# Reviewing a minibinder against a DUF1579 domain-containing protein

Target, a DUF1579 domain-containing protein from Alphaproteobacteria: MGNDKRFESLARLVGSWKTTITMHREDGATGDVSHATDVYSWSANRKFLHHDVDADMGGQRHQSFEVIALNPSGEGFVSRSYDPDGSFSDYSCWFEGPAWNIEGAYLRFSGQFSESGDVLSGQWEQLTEAGHWQPFMKVMLRRNADEA

Starting design, a 70-residue helical minibinder: MSERERREVAEAIREELRELIDENPYGALFFFFNFRSLERNLSRYMDEEEIRELYFEFFREVRERIARRR

Folding the sequences together gives this model.
Amino acid sequence: MGNDKRFESLARLVGSWKTTITMHREDGATGDVSHATDVYSWSANRKFLHHDVDADMGGQRHQSFEVIALNPSGEGFVSRSYDPDGSFSDYSCWFEGPAWNIEGAYLRFSGQFSESGDVLSGQWEQLTEAGHWQPFMKVMLRRNADEA
Amino acid sequence: MSERERREVAEAIREELRELIDENPYGALFFFFNFRSLERNLSRYMDEEEIRELYFEFFREVRERIARRR
């Protein structure tokens, strides 16, 4: 019995990443730069992908845990992200060629893998009251060398 | 809970969120990534439209606060 090939496509994320986070500025200049470690790993039963975030942003350490699974509808994936206090949000996620997309009710991420698969870069956008998507944060994830 | 008591709780929640944004805007940013569980708790005191308005107002404040120098 093989694994679901669509779920196995998440292997593109698996590993440990060093992440640079750059805040958006309205004047177009480079905003605050922060760093995180992002780790994606398979669950023991290989039905879930775990994503551990450990960020240092603005001098504040933030940790979160995300679980990614097949969308029950058979289209892409669903995820739930938790903070340590148990608060959470749900997202839809999917690939489009080299693109990795995440979308929730108020936030979305559009990212793209490099040809090597060793860099994932993109941005988060916030839905505004006017119905527009406003970029607020760019991220670049570089795969750690010892994950090769 | 009376309508007055409900409004008083809702106003207290808004003030606590403003204090969070002032003290820890990056903490507030991550809080809004996981807003769905907050929506459930807020629904005891606010309707859906009030919750959406809260989200848009405070996320804008967080974004603007972080986007400023200093």

The site lies mostly on the target's strands. Target Ser87 to Tyr91 offer hydrogen bonds to the junction of binder helices 2 and 3. Helix 2 also covers target Met23, Met57 and a hydrophobic patch of Leu107, Trp124, Phe136 and Met137, while helix 4 runs past target Tyr106 and Gln126.

Every structure and outcome here is computed, and none is measured. Each step mutates the parent, the best design so far, and is compared with it.

## 1. N34K/A67E

Binder Asn34, in the loop after helix 2, hydrogen-bonds to target Asp83, and binder Ala67 grazes target His24 and Arg25. Computed binding goes up, and both mutations are kept. Lys34 forms a salt bridge with target Asp83, while Glu67 packs on target Arg25 and hydrogen-bonds to that loop's backbone. Either could explain the gain.

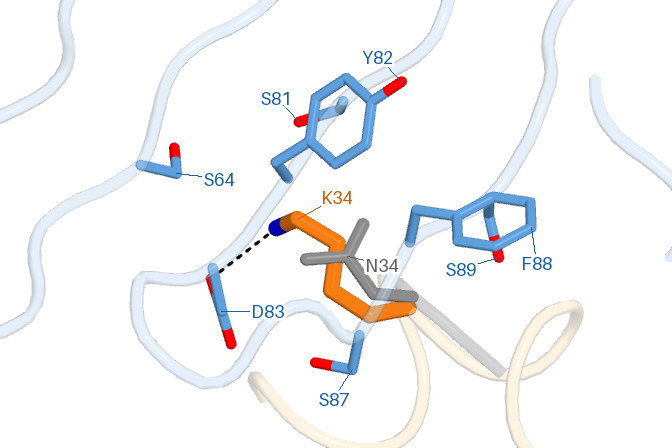
N34K near target Asp83 and Phe88, with the old side chain gray, the new one orange and target residues blue. The close-ups each come from a single predicted structure, whose polar contacts are dashed; the discussion ignores those that don't recur across predictions.

## 2. Y55Q/R70K

Binder Tyr55 packs on target Tyr106 and hydrogen-bonds to its backbone, while binder Arg70 sits near the like-charged target Arg25. Predicted binding is weaker, so the parent stays. Gln55 still touches target Tyr106 but loses the hydrogen bond, and Lys70 makes only glancing contact. Glutamine probably covers the target's ring less well.

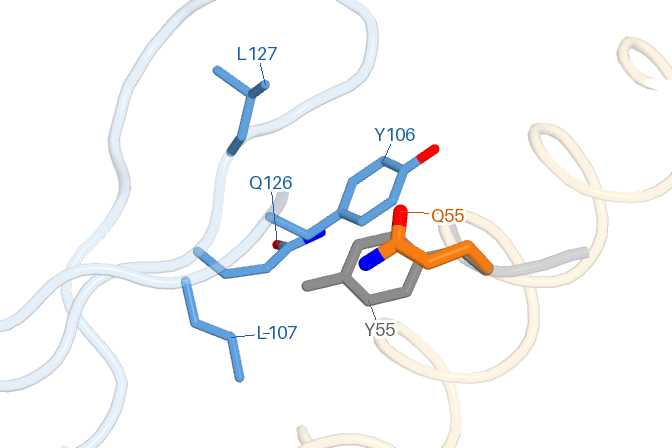
Y55Q beside target Tyr106 and Leu107.

## 3. Y26S/K34H/R69K

Binder Tyr26 packs on target Met23, Met57 and Gly58 and hydrogen-bonds to Asp32. Binder Lys34 and Arg69 pair with target Asp83 and Asp32, respectively. The set is predicted to be deleterious and is dropped. Lys69 keeps its salt bridge, but His34 trades its own for a hydrogen bond to target Ser81. Ser26 hardly reaches the methionines, a plausible source of the loss.

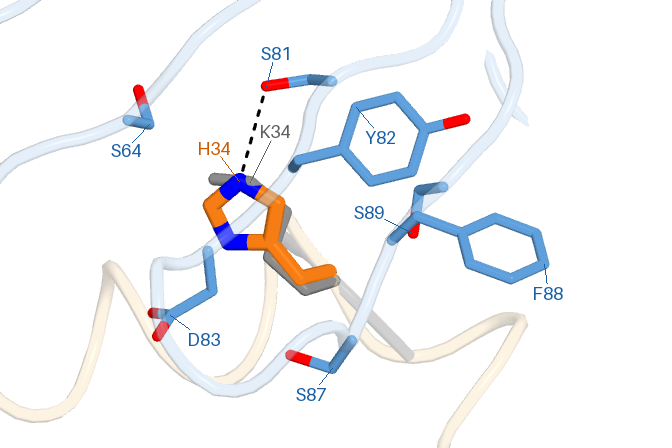
K34H among target Ser81, Asp83 and Phe88.

## 4. K34I/I66F

Binder Lys34 lies against target Asp83 and Ser87, and binder Ile66 packs on target Met23. Computed binding falls sharply, and the parent stands. The variant cannot be placed reliably on the target, so no contacts explain the result. A branched, nonpolar isoleucine may suit this polar spot poorly, or Phe66 may be too bulky.

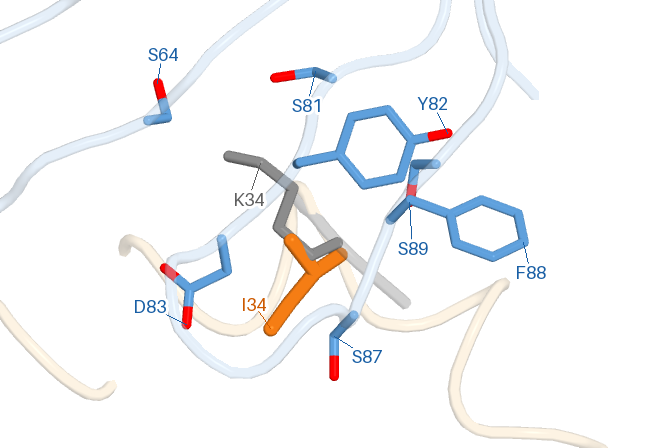
K34I with target Ser81, Asp83 and Ser87.

## 5. R60V/R63F

Binder Arg60 has no lasting target contact, whereas binder Arg63 hydrogen-bonds to target Gln126, Gln134 and the Pro135 backbone and packs on Phe136. Predicted binding weakens, and neither mutation is kept. Val60 only brushes target Gln126. Phe63 packs on target His24 and Phe136 without the hydrogen bonds, and its rigid ring may fit awkwardly.

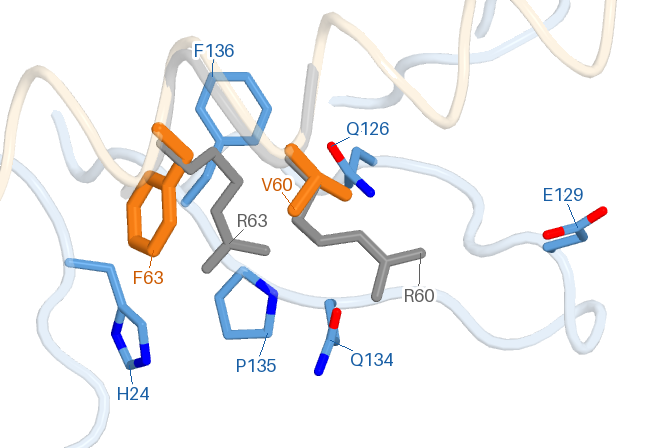
R63F and R60V near target His24, Gln126 and Phe136.

## 6. G27A/K34N/R40L

Binder Gly27 grazes target His62, binder Lys34 holds its salt bridge to target Asp83, and binder Arg40 has no steady partner. The combination is predicted to be beneficial and becomes the parent. Ala27 packs on target Gln60, the restored Asn34 hydrogen-bonds to target Ser81 and Asp83, and Leu40 lightly touches target Phe88. Alanine may also steady helix 2. The salt bridge from step 1 appears dispensable.

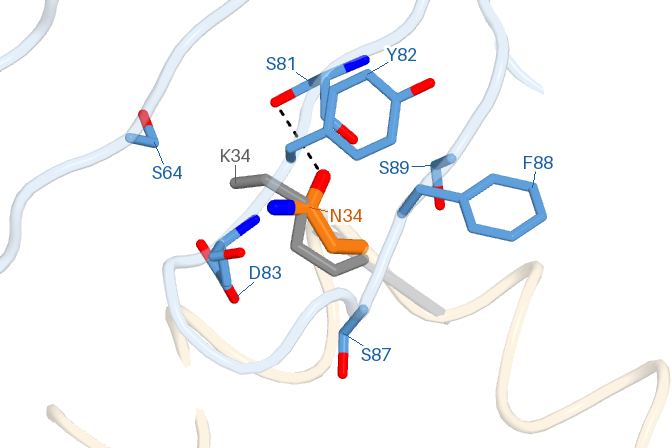
K34N beside target Ser81 and Asp83.

## 7. F33L/F56M/F59H

Binder Phe33 packs on target Leu107, Trp124, Phe136 and Met137. Binder Phe56 rests on target Tyr106, Thr128 and Glu129, and binder Phe59 on target Leu107, Gln126 and Phe136. Predicted binding is much weaker, and the set is discarded. Met56 keeps its neighbors, but Leu33 loses the hydrophobic patch and His59 loses target Leu107. Uncovering that greasy surface is the likely cost.

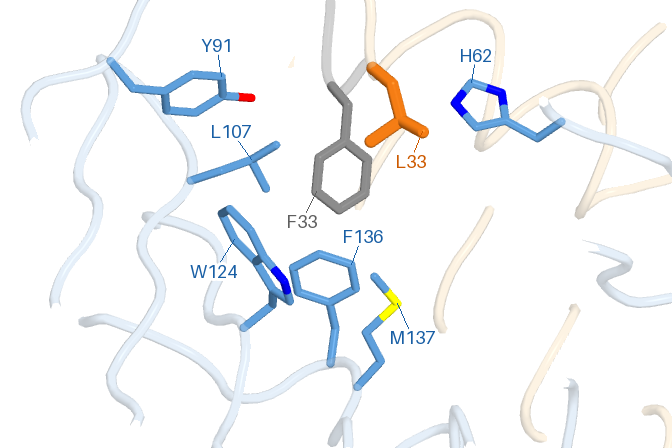
F33L facing target Leu107, Trp124, Phe136 and Met137.

## 8. E39W/Y55V

Binder Glu39 just reaches target Tyr106, on which binder Tyr55 packs. This pair is predicted to be strongly deleterious, leaving the parent unchanged. Trp39 gains no real contact, and Val55 still touches target Tyr106. The contacts explain little of so large a drop, though valine offers less surface and favors helices less.

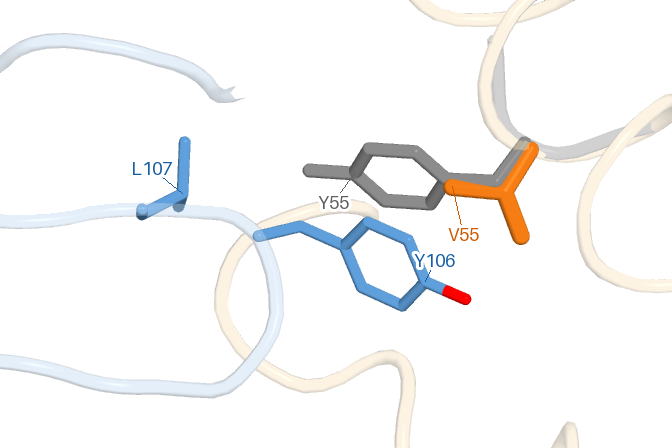
Y55V beside target Tyr106 and Leu107.

## 9. L29N/R63M

Binder Leu29 and Arg63 both pack on target Phe136, and Arg63 also hydrogen-bonds to target Gln134. Computed binding goes down steeply, so both mutations are dropped. Asn29 puts a polar amide against the target's ring, while Met63 only skims target His24 and Phe136. Either change could be responsible.

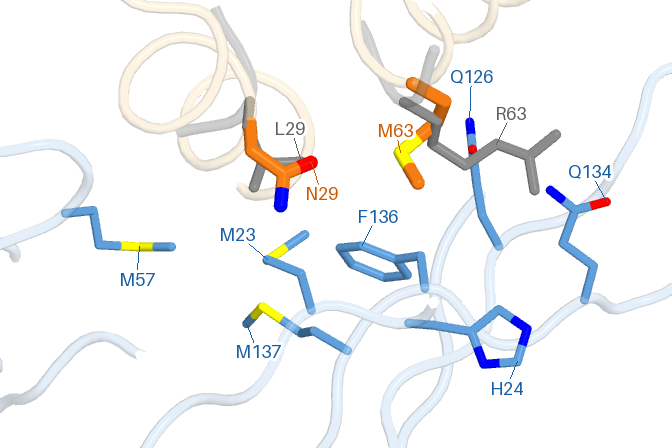
R63M and L29N around target Met23, His24 and Phe136.

## 10. R36Q/Y55F

Binder Arg36 uses its backbone to hydrogen-bond with target Phe88 and Ser89, and binder Tyr55 packs on target Tyr106. Predicted binding is stronger, and both mutations carry forward. Gln36 keeps those bonds and adds others to the backbone and side chain of target Asp90. Phe55 packs on target Leu107 as well as Tyr106. Both plausibly help, as an amide suits an exposed strand and a phenyl ring suits a hydrophobic surface.

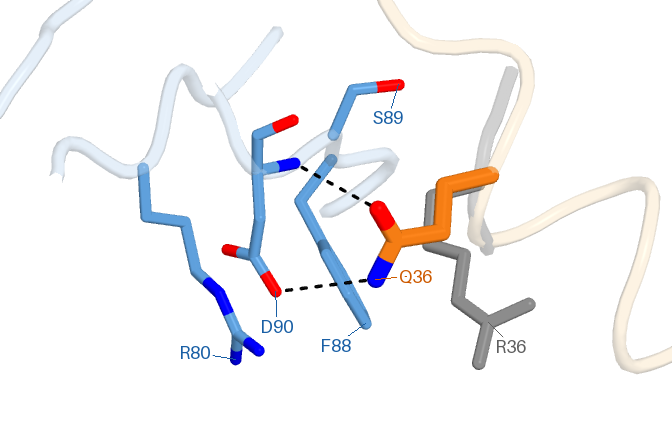
R36Q along target Phe88, Ser89 and Asp90.

## 11. R52Y/F55H/R70I

Binder Arg52 and Phe55 pack on target Tyr106, with Phe55 also reaching Leu107. Binder Arg70 lies near target Arg25. Computed binding goes down, and the parent is retained. Tyr52 keeps its contact and Ile70 removes a like-charge pairing, but His55 loses target Leu107. Together with steps 2 and 8, this suggests that position 55 prefers a large, hydrophobic ring.

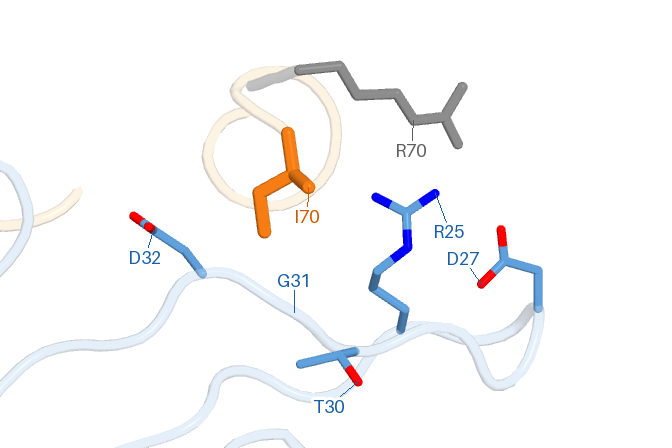
R70I near target Arg25, Asp27 and Asp32.

## 12. N24D/F33M/E53R

Binder Asn24 hydrogen-bonds to target Gln60, binder Phe33 covers the hydrophobic patch, and binder Glu53 has no steady contact. The set is predicted to be neutral and is not adopted. Asp24 loses the hydrogen bond, while Arg53 gains a salt bridge to target Glu129. Met33 keeps target Leu107, Trp124 and Met137 but misses Phe136. Methionine seems to reach where leucine cannot, although gains and losses may be cancelling.

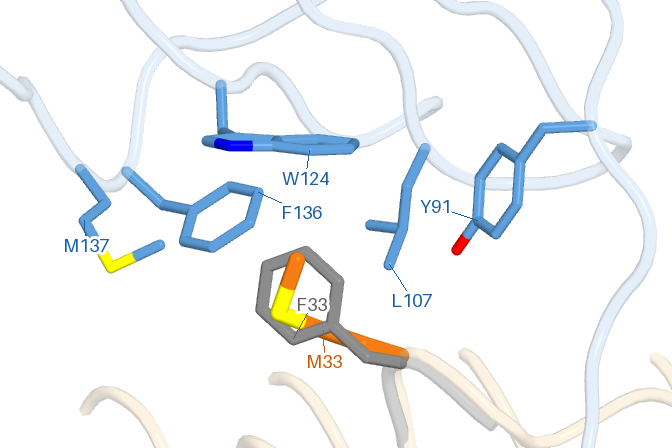
F33M against target Leu107, Trp124 and Met137.

## 13. F33Y/E39V/R52T

Binder Phe33 sits on the hydrophobic patch, while binder Glu39 hydrogen-bonds to target Tyr106 and binder Arg52 packs on it. Predicted binding is far weaker, and the parent stays. No dependable binding mode emerges, so the cause is uncertain. The patch may have no room for a hydroxyl, and the β-branched valine and threonine may unsettle their helices.

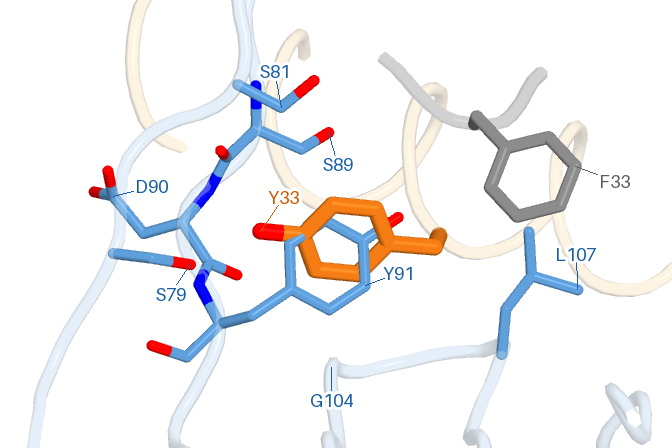
F33Y, laid onto the parent's pose, near target Ser89, Tyr91 and Leu107.

## 14. A27D/S37V/R63T

Binder Ala27 grazes target Gln60 and His62, and binder Ser37 hydrogen-bonds to the backbone of target Phe88. Binder Arg63 bonds to target Gln126, Gln134 and Pro135. The mutations are predicted to be deleterious and are set aside. Asp27 gains a hydrogen bond to target His62, but Thr63 keeps only packing on target Phe136. Val37 loses both the side-chain and backbone bonds to target Phe88, probably loosening the hold on that strand.

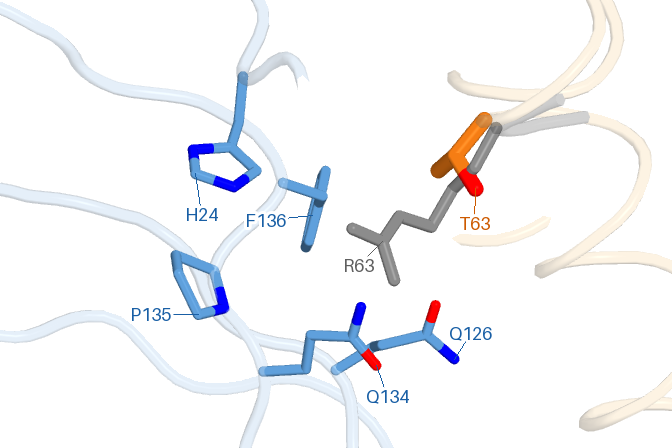
R63T near target Gln126, Gln134 and Phe136.

## 15. Y26A/F31K/R63P

Binder Tyr26 packs on target Met23 and Met57 and hydrogen-bonds to Asp32. Binder Phe31 skims target Asp83 and Ser87, and binder Arg63 bonds to target Gln126 and Gln134. Computed binding declines, so the parent holds. Lys31 forms a salt bridge with target Asp85, but Ala26 loses target Met23 and Asp32, echoing step 3. Pro63 packs on target Met23 and Phe136, yet probably distorts helix 4.

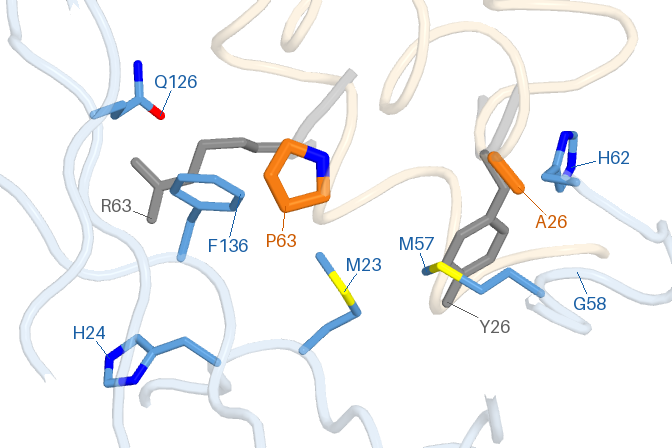
Y26A and R63P around target Met23, Met57 and Phe136.

## 16. F32Y/E39Y

Binder Phe32 lightly touches target Leu107, and binder Glu39 hydrogen-bonds to target Tyr106. Predicted binding is weaker, and the pair is dropped. Tyr32 packs on target Leu107 and Gln126, but Tyr39 finds no steady partner. Binder Asn34, Phe35 and Gln36 each give up some packing, which suggests that the helix junction shifts.

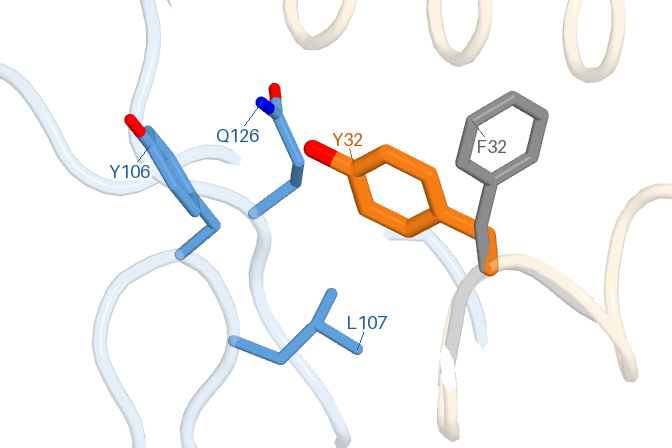
F32Y near target Tyr106, Leu107 and Gln126.

## 17. L29Y/L40F

Binder Leu29 packs on target Phe136, and binder Leu40 brushes target Phe88. Computed binding drops sharply, and neither mutation is kept. Tyr29 extends to target Met23 and Met137, while Phe40 has no stable contact. Binder Phe55 loses target Leu107, so the larger ring at 29 may be wedging the interface apart.

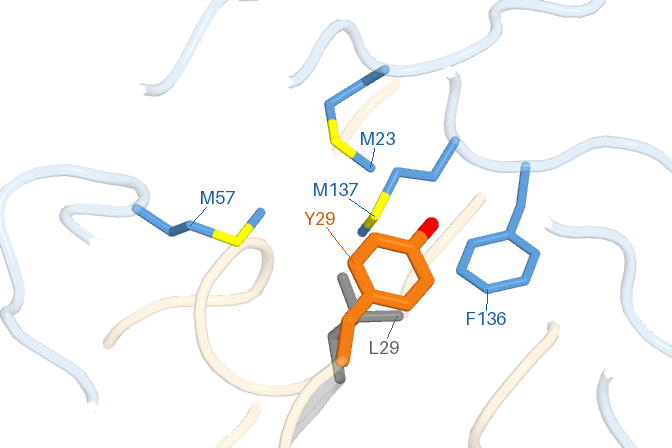
L29Y among target Met23, Phe136 and Met137.

## 18. N24D/F31K/R63M

Binder Asn24 hydrogen-bonds to target Gln60, and binder Phe31 grazes target Asp83 and Ser87. Binder Arg63 packs on target Phe136 amid its hydrogen bonds. Computed binding goes up, and this variant becomes the parent. Asp24 makes only light contact, Lys31 pairs with target Asp85 and hydrogen-bonds to Ser87, and Met63 packs on target Met23 and Phe136.

No mutation is isolated, but charge pairing and flexible hydrophobic packing plausibly outweigh the lost bonds. The result also casts suspicion on L29N in step 9 and on Y26A or R63P in step 15.

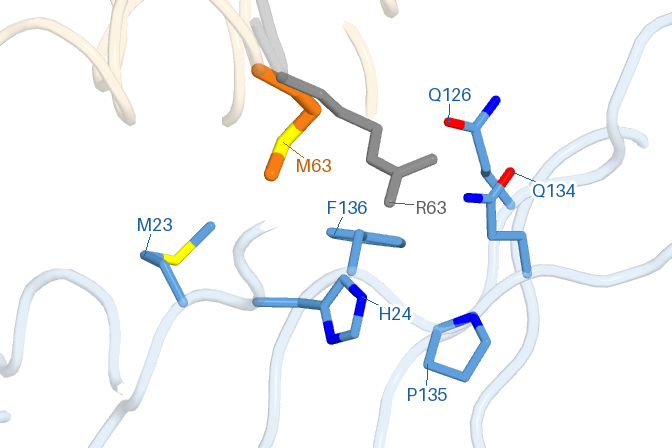
R63M near target Met23 and Phe136.

## The best design

The step 18 variant is the best overall, with a confidently modelled interface and much stronger predicted binding than the start. It carries N24D/G27A/F31K/R36Q/R40L/Y55F/R63M/A67E.

Final sequence: MSERERREVAEAIREELRELIDEDPYAALFKFFNFQSLELNLSRYMDEEEIRELFFEFFREVMERIERRR

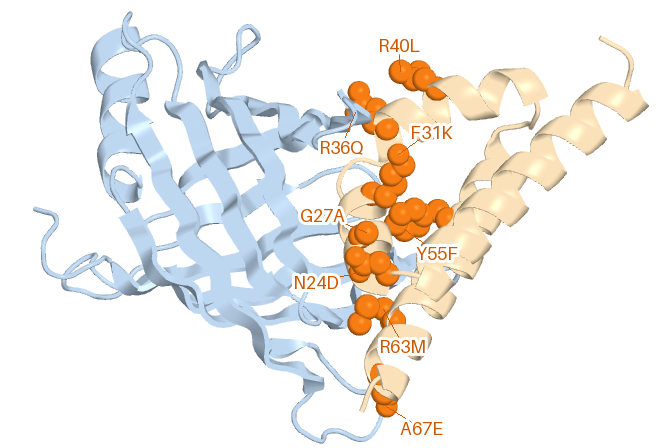
The final complex, with the target pale blue, the binder pale orange and side chains that differ from the start as orange spheres.

## What this target wants

The predictions favor hydrophobic cover beside a hydrogen-bonded strand, though each position's role is inferred from grouped mutations. Binder Phe33 and Phe59 cover the surface around target Leu107 and Phe136, with methionine apparently tolerable at 33. Binder Phe55 and Phe56 rest on target Tyr106, and binder Tyr26 spans target Met23 and Met57. Position 29 seems best left as leucine, while a flexible methionine suits 63.

Along target Ser87 to Tyr91, the predictions favor preserving the backbone bonds from binder residues 33 and 35 to 37, with polar Asn34, Gln36 and Ser37. At the rim, binder Lys31 and Glu67 complement target Asp85 and Arg25.

The changes to avoid, on these predictions, are a small residue at 26, asparagine or tyrosine at 29, leucine or tyrosine at 33, branched hydrophobes at 34 or 37, and small or polar replacements at 55. Aromatics at 39 and 40 find no useful partner.